The target is the BolA protein from Rhodobacterales.

Target sequence: MGRKMDRAAEIRATLERSFDAQFLEVVDESAQHNGHAGAPDGGQSHFRVRIRAPELSAMSRINRHRAIHGAIGSDLMGKIHALAIEVDA

Starting antibody Fv, with each chain numbered sequentially: VH: EVQLVQSGAEVKKPGESLKISCKGSGYSFEEYFIGWVRQMPGKGLEWMGIILPLVGLARYSPSFQGQVTISADKSITTAYLQWSSLKASDTAMYYCAREVLFYSEGDIDLWGQGTLVTVSS VL: DIVMTQTPLSSPVTLGQPASISCRSSQSVRLTEDTTLLSWLQQRPGQPPRLLIYEASNRFSGVPDRFSGSGAGTDFTLKISRVEAEDVGVYYCMQVLKVPNTFGGGTKVEIK

All structures and binding effects described here are predicted by computation, and none has been measured.

## Variant 1: CDR-H1 and CDR-L1

Heavy-chain F33Y, combined with light-chain T32V and D34I, leaves predicted binding about the same. Heavy-chain Phe33 rests against target Arg17, whereas Tyr33 hydrogen-bonds to the neighboring Ser18. Light-chain Val32 keeps the contact with target Asp6, and Ile34 stays against target Lys4 but cannot reproduce the aspartate's hydrogen bond to its backbone. The polar contacts gained and lost may cancel. The starting design remains the parent, the best design so far.

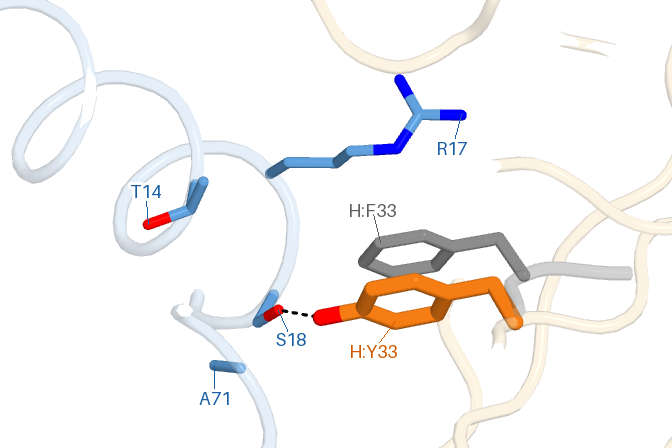
Heavy-chain F33Y with target Thr14, Arg17, Ser18 and Ala71; the old side chain is gray, the new one orange and the target residues blue. Throughout, dashed lines are the polar contacts of just the one model drawn; some don't hold up in repeat predictions, and the text doesn't count them.

## Variant 2: two phenylalanines

The predicted effect of heavy-chain F33Q and F102R is neutral. Gln33 exchanges packing against target Arg17 for a hydrogen bond to Ser18. In CDR-H3, Phe102 covers Glu10, Ala13 and Thr14 on a target helix; Arg102 leaves that patch to form a salt bridge with target Asp75. The ion pair may compensate for the lost aromatic packing. Neither mutation is kept.

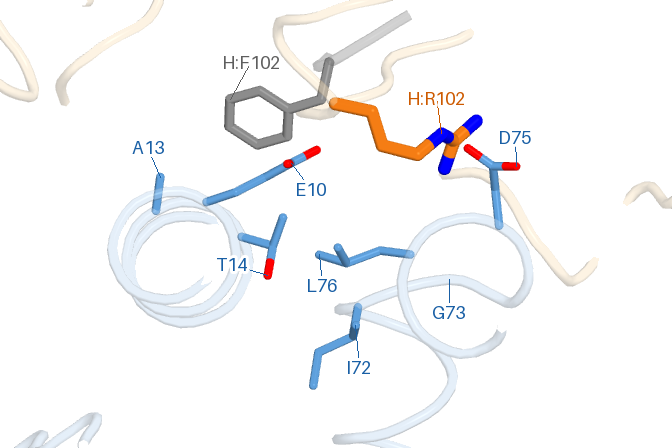
Heavy-chain F102R among target residues including Glu10, Ala13, Thr14 and Asp75.

## Variant 3: a shorter acid

Light-chain E33D makes no appreciable difference to predicted binding. Glu33 forms a salt bridge with target Lys4, while Asp33, one methylene shorter, finds no lasting partner. That bridge therefore appears to contribute little, as is common for ion pairs exposed to water. The parent is unchanged.

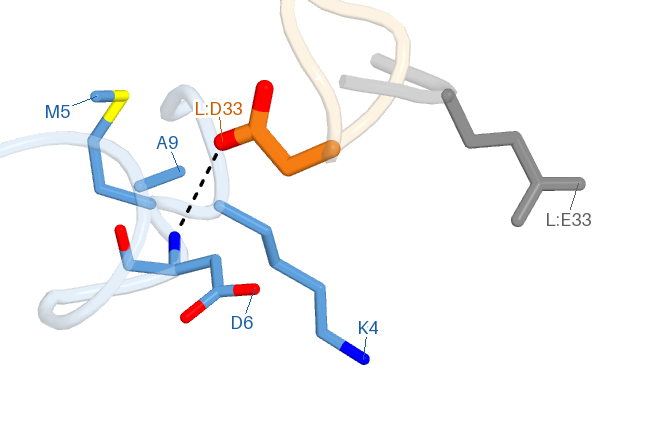
Light-chain E33D near target Lys4, Met5, Asp6 and Ala9, with the old binder superimposed on the new pose.

## Variant 4: position 101 in both chains

With heavy-chain L101I and light-chain N101D, the antibody is predicted to bind about as tightly as the parent. Heavy-chain Ile101 lies against target Arg17, which the leucine only grazes, and light-chain Asp101 turns a hydrogen bond to that arginine into a salt bridge. Heavy-chain Arg59, however, loses its hydrogen bond to the backbone of the same target residue, perhaps offsetting these additions. The pair is set aside.

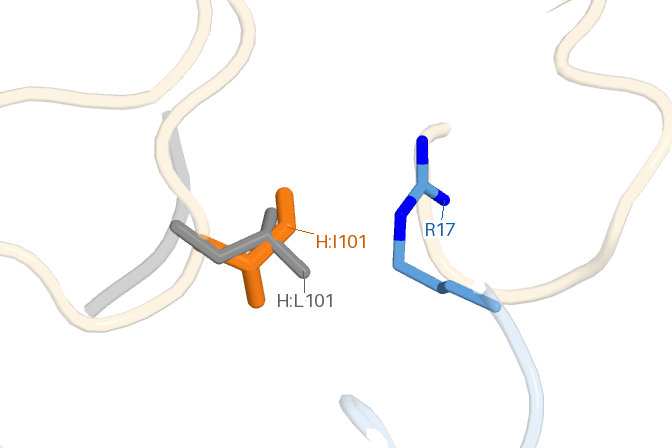
Heavy-chain L101I beside target Arg17.

## Variant 5: an imidazole in CDR-H1

Heavy-chain F33H gives a predicted gain. Phenylalanine's packing against target Arg17 gives way to a hydrogen bond from His33 to target Ser18. Nearby, heavy-chain Leu52 replaces Leu54 against target Gly70, and heavy-chain Leu57 loses contact with target Met59.

A compact, polar ring plausibly suits this polar stretch of helix. Tyrosine and glutamine also reach target Ser18, yet their variants show no predicted gain, so either histidine fits better or their companion mutations mask a benefit. This variant becomes the parent.

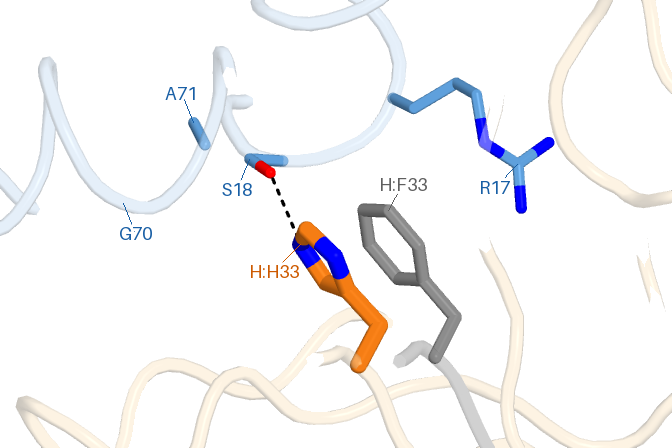
Heavy-chain F33H with target Arg17, Ser18, Gly70 and Ala71.

## Variant 6: alanine in CDR-H3

Heavy-chain L101A is predicted to destabilize the complex. In the current parent, Leu101 sits against target Ala13, but alanine's methyl group maintains no contact with the target. The antibody shifts its pose, bringing heavy-chain Leu52, Leu54 and Tyr103 against target Ala71, Gly70 and Glu10, respectively. These contacts apparently do not replace a nonpolar side chain long enough to reach the helix, and Leu101 stays.

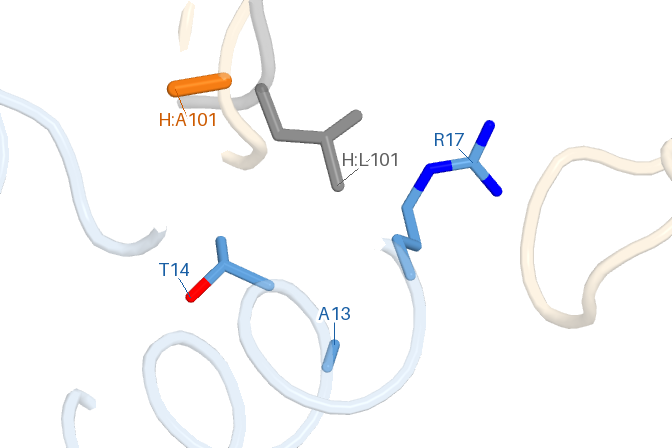
Heavy-chain L101A opposite target Ala13, Thr14 and Arg17.

## Variant 7: CDR-H2 and CDR-L3

The variant carrying heavy-chain A58T and light-chain N101Y is predicted to bind more tightly. Heavy-chain Thr58 just brushes target Ser18, where alanine has no persistent contact. Light-chain Tyr101 lies against target Arg17 in place of asparagine's hydrogen bond. Heavy-chain Glu99 trades its salt bridge with that arginine for a backbone hydrogen bond, and heavy-chain Val55 gains contact with target Arg66.

Aromatic rings often pair well with arginine, but the two mutations cannot be credited separately. Both enter the parent.

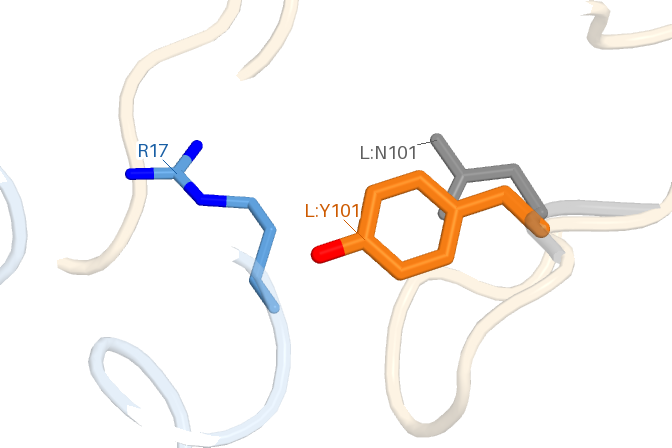
Light-chain N101Y next to target Arg17.

## Variant 8: glycine in CDR-H1

Predicted binding is essentially unchanged by heavy-chain E31G. Glutamate and glycine each make only glancing contact with target Gly70, which suggests that the acidic side chain does little at this interface. The parent keeps Glu31.

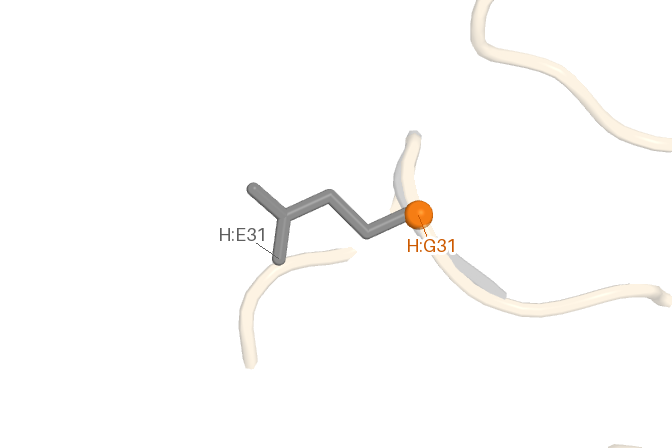
Heavy-chain E31G, with no target residue close enough to be drawn.

## Variant 9: rings in CDR-H3 and CDR-L1

Heavy-chain F102Y and Y103H, together with light-chain D34Y, produce a predicted loss. Heavy-chain Tyr102 covers the same target residues as phenylalanine, and light-chain Tyr34 preserves the contact with target Lys4. The visible difference is that heavy-chain His103 scarcely reaches target Asp75, against which Tyr103 rests. Reduced packing there could be responsible, as could the cost of accommodating a hydroxyl at heavy-chain position 102. All three mutations are dropped.

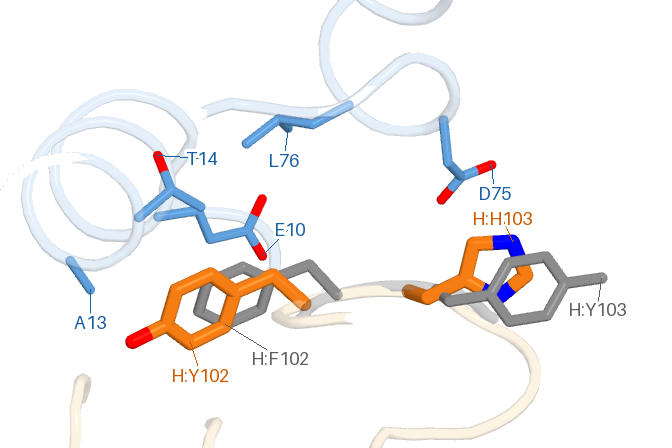
Heavy-chain F102Y and Y103H with target Glu10, Ala13, Thr14, Asp75 and Leu76.

## Variant 10: two glutamates and a proline

For heavy-chain H33E, R59E and F102P, the predicted effect is strongly negative. The variant cannot be placed reliably on the target, so only the parent's contacts offer clues. There, His33 hydrogen-bonds to target Arg17 and Ser18, Arg59 to the backbone of target Glu16, Arg17 and Phe19, and Phe102 covers its helical patch.

Glutamate cannot donate hydrogen bonds to backbone carbonyls, and at position 59 it would put negative charge near target Asp20. Proline lacks a broad aromatic face. Any of these changes could contribute, and the parent stands.

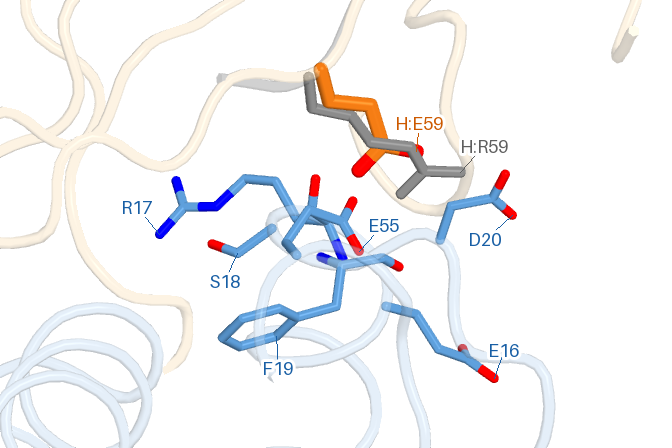
Heavy-chain R59E, overlaid on the parent's pose, with target Glu16 through Asp20 and Glu55.

## Variant 11: polar groups in CDR-H2 and CDR-H3

Heavy-chain L54D and V100Q are predicted neither to stabilize nor to destabilize the complex. Asp54 replaces leucine's packing against target Arg66 with a salt bridge, but heavy-chain Lys74 now lies near that arginine and may repel it. Gln100 remains marginal to the interface, like valine, while heavy-chain Glu99 loses its backbone hydrogen bond to target Arg17. The new ion pair seems to bring no net benefit, and neither mutation is retained.

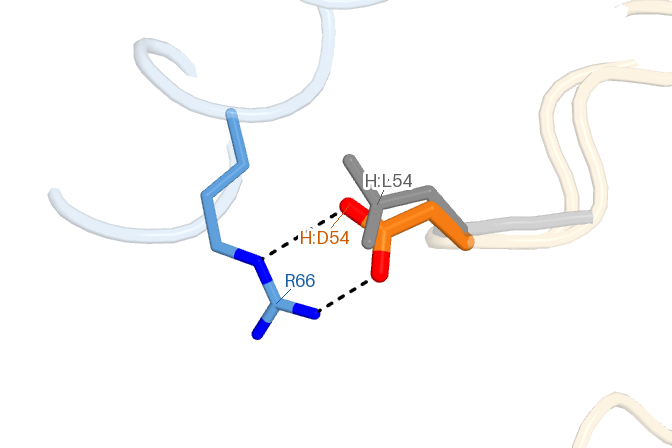
Heavy-chain L54D beside target Arg66.

## Variant 12: smaller side chains in three loops

Heavy-chain E31G and E99T, with light-chain Y101N, are predicted to stabilize the complex. Heavy-chain Thr99 hydrogen-bonds to target Arg17 through its side chain, where Glu99 uses its backbone. The restored light-chain Asn101 gives up tyrosine's contact with that arginine, and heavy-chain Gly31 remains peripheral. Along CDR-H3, Leu101 gains contact with target Ala13, and Ser104 takes over from Tyr103 at target Asp75, adding a hydrogen bond.

Since E31G alone has a neutral predicted effect, the changes around target Arg17 are the likelier cause, although neither is isolated. All three mutations are carried forward.

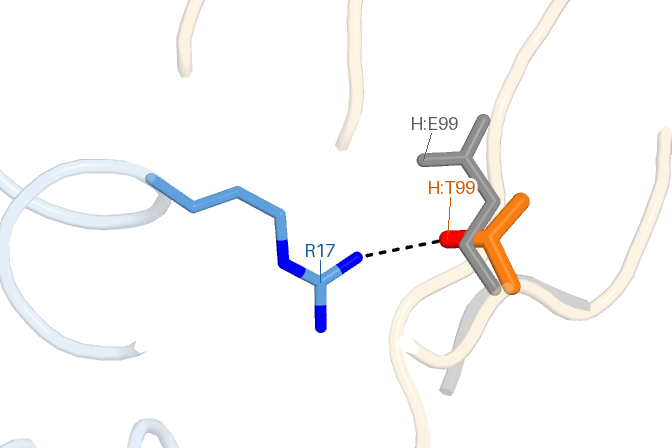
Heavy-chain E99T with target Arg17.

## Variant 13: serine and glutamine

A large predicted loss follows from heavy-chain L52S and F102Q. In the parent, Leu52 lies against target Gly70, and Phe102 against target Glu10, Ala13 and Thr14. No dependable binding geometry emerges for the variant. Smaller, polar side chains probably cover these helical surfaces poorly, though the share of each mutation is unknown. Both parental residues stay.

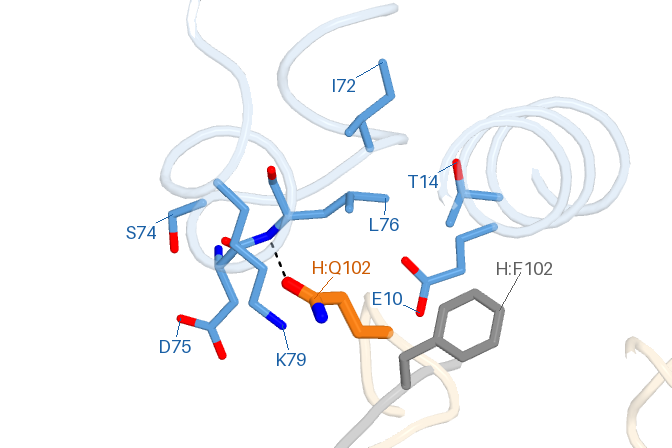
Heavy-chain F102Q among target residues including Glu10, Thr14, Asp75 and Lys79.

## Variant 14: proline in CDR-H3

With heavy-chain E105P, the antibody is predicted to bind much more weakly. Glu105 has no lasting target contact, and Pro105 actually adds a backbone hydrogen bond to target Arg17. Yet heavy-chain His33 and Thr99 both lose their hydrogen bonds to that arginine, and heavy-chain Leu101 leaves target Ala13. Proline restricts the backbone and probably reshapes the loop, disturbing contacts made by other residues. Glu105 is retained.

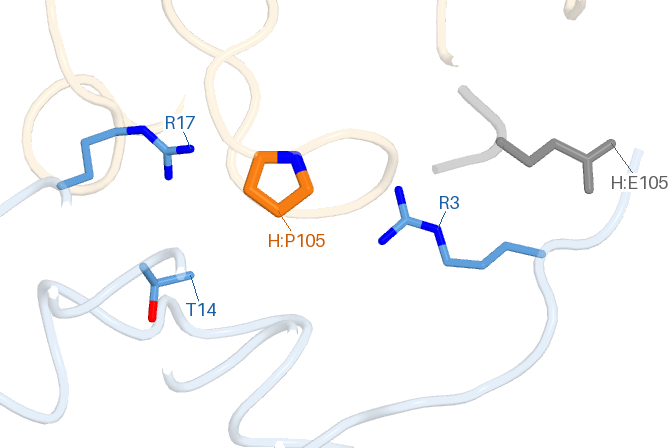
Heavy-chain E105P with target Arg3, Thr14 and Arg17, the old binder superimposed on the new pose.

## Variant 15: histidine and tyrosine in CDR-H3

Heavy-chain F102H and D107Y are predicted to destabilize the complex severely. The parent's Asp107 sits near target Asp75, so removing its charge might relieve repulsion, but the variant's pose is too uncertain to show new contacts. Histidine may cover the patch around target Ala13 less well than phenylalanine, or a bulky Tyr107 may disturb the loop. Neither mutation is adopted.

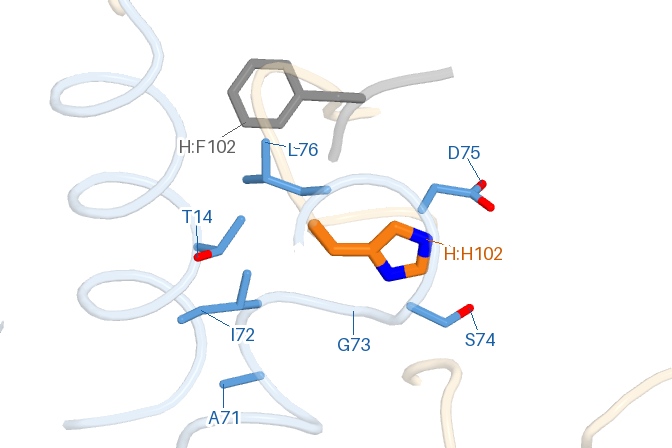
Heavy-chain F102H, overlaid on the parent's pose, with target Thr14 and Ala71 through Leu76.

## Variant 16: serine in CDR-L2

Light-chain N58S has a neutral predicted effect. Neither asparagine nor serine engages the target consistently, which fits a position outside the binding surface. The parent keeps Asn58.

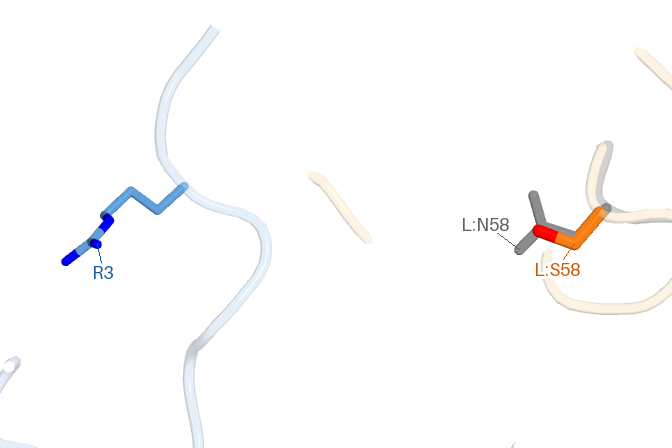
Light-chain N58S with target Arg3.

## Variant 17: a phenyl ring in CDR-H2

Heavy-chain L52F brings a large predicted loss. Phe52 keeps leucine's contact with target Gly70 and extends to Ala67, while heavy-chain Val55 loses contact with target Arg66. The rigid ring may fit poorly against this helix, but these modest contact changes do not explain the size of the effect. Leu52 stays.

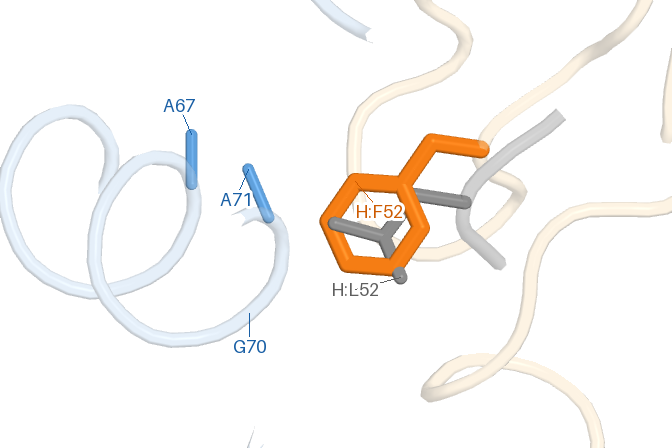
Heavy-chain L52F against target Ala67, Gly70 and Ala71.

## The final design

Variant 12 is the best design overall, predicted to bind much more tightly than the starting antibody and with a confidently modelled interface. It carries heavy-chain E31G, F33H, A58T and E99T; the light chain is back to its starting sequence.

Final sequence: VH: EVQLVQSGAEVKKPGESLKISCKGSGYSFEGYHIGWVRQMPGKGLEWMGIILPLVGLTRYSPSFQGQVTISADKSITTAYLQWSSLKASDTAMYYCARTVLFYSEGDIDLWGQGTLVTVSS VL: DIVMTQTPLSSPVTLGQPASISCRSSQSVRLTEDTTLLSWLQQRPGQPPRLLIYEASNRFSGVPDRFSGSGAGTDFTLKISRVEAEDVGVYYCMQVLKVPNTFGGGTKVEIK

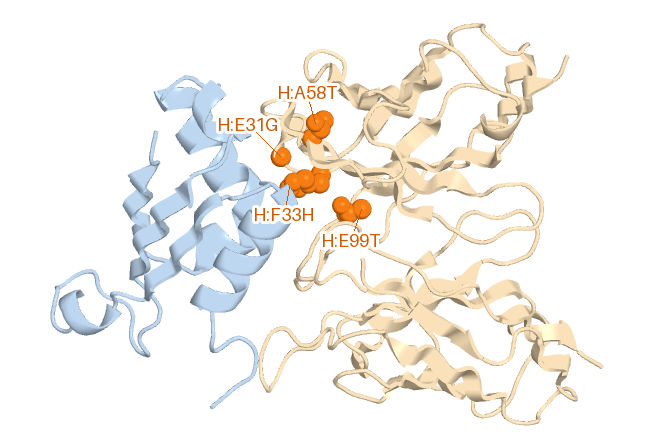
The final complex, with the target pale blue, the binder pale orange and side chains that differ from the start as orange spheres.

## What BolA wants from a binder

The predictions favor a mixture of hydrogen bonding and nonpolar packing around target Arg17 and Ser18. Compact, polar heavy-chain His33 and Thr99 supply hydrogen bonds, while heavy-chain Ile50 and Leu101 and light-chain Val99 lie against the arginine. Heavy-chain Arg59 offers a long hydrogen-bond donor to the adjoining target backbone.

On the surrounding helical surfaces, they favor nonpolar side chains of matching size: heavy-chain Leu52 at target Gly70, and heavy-chain Leu101 and Phe102 over target Ala13 and Thr14. The case for Phe102 is indirect, since it is never mutated alone and a variant with arginine reaching target Asp75 is predicted to bind comparably.

The predictions argue against shortening heavy-chain Leu101 to alanine, enlarging Leu52 to phenylalanine or placing proline at position 105 of the same chain, and less directly against acids at heavy-chain positions 33 and 59. Variants that add salt bridges show no predicted gain, so shape, hydrogen bonding and CDR-H3 conformation appear to matter more than extra ion pairs.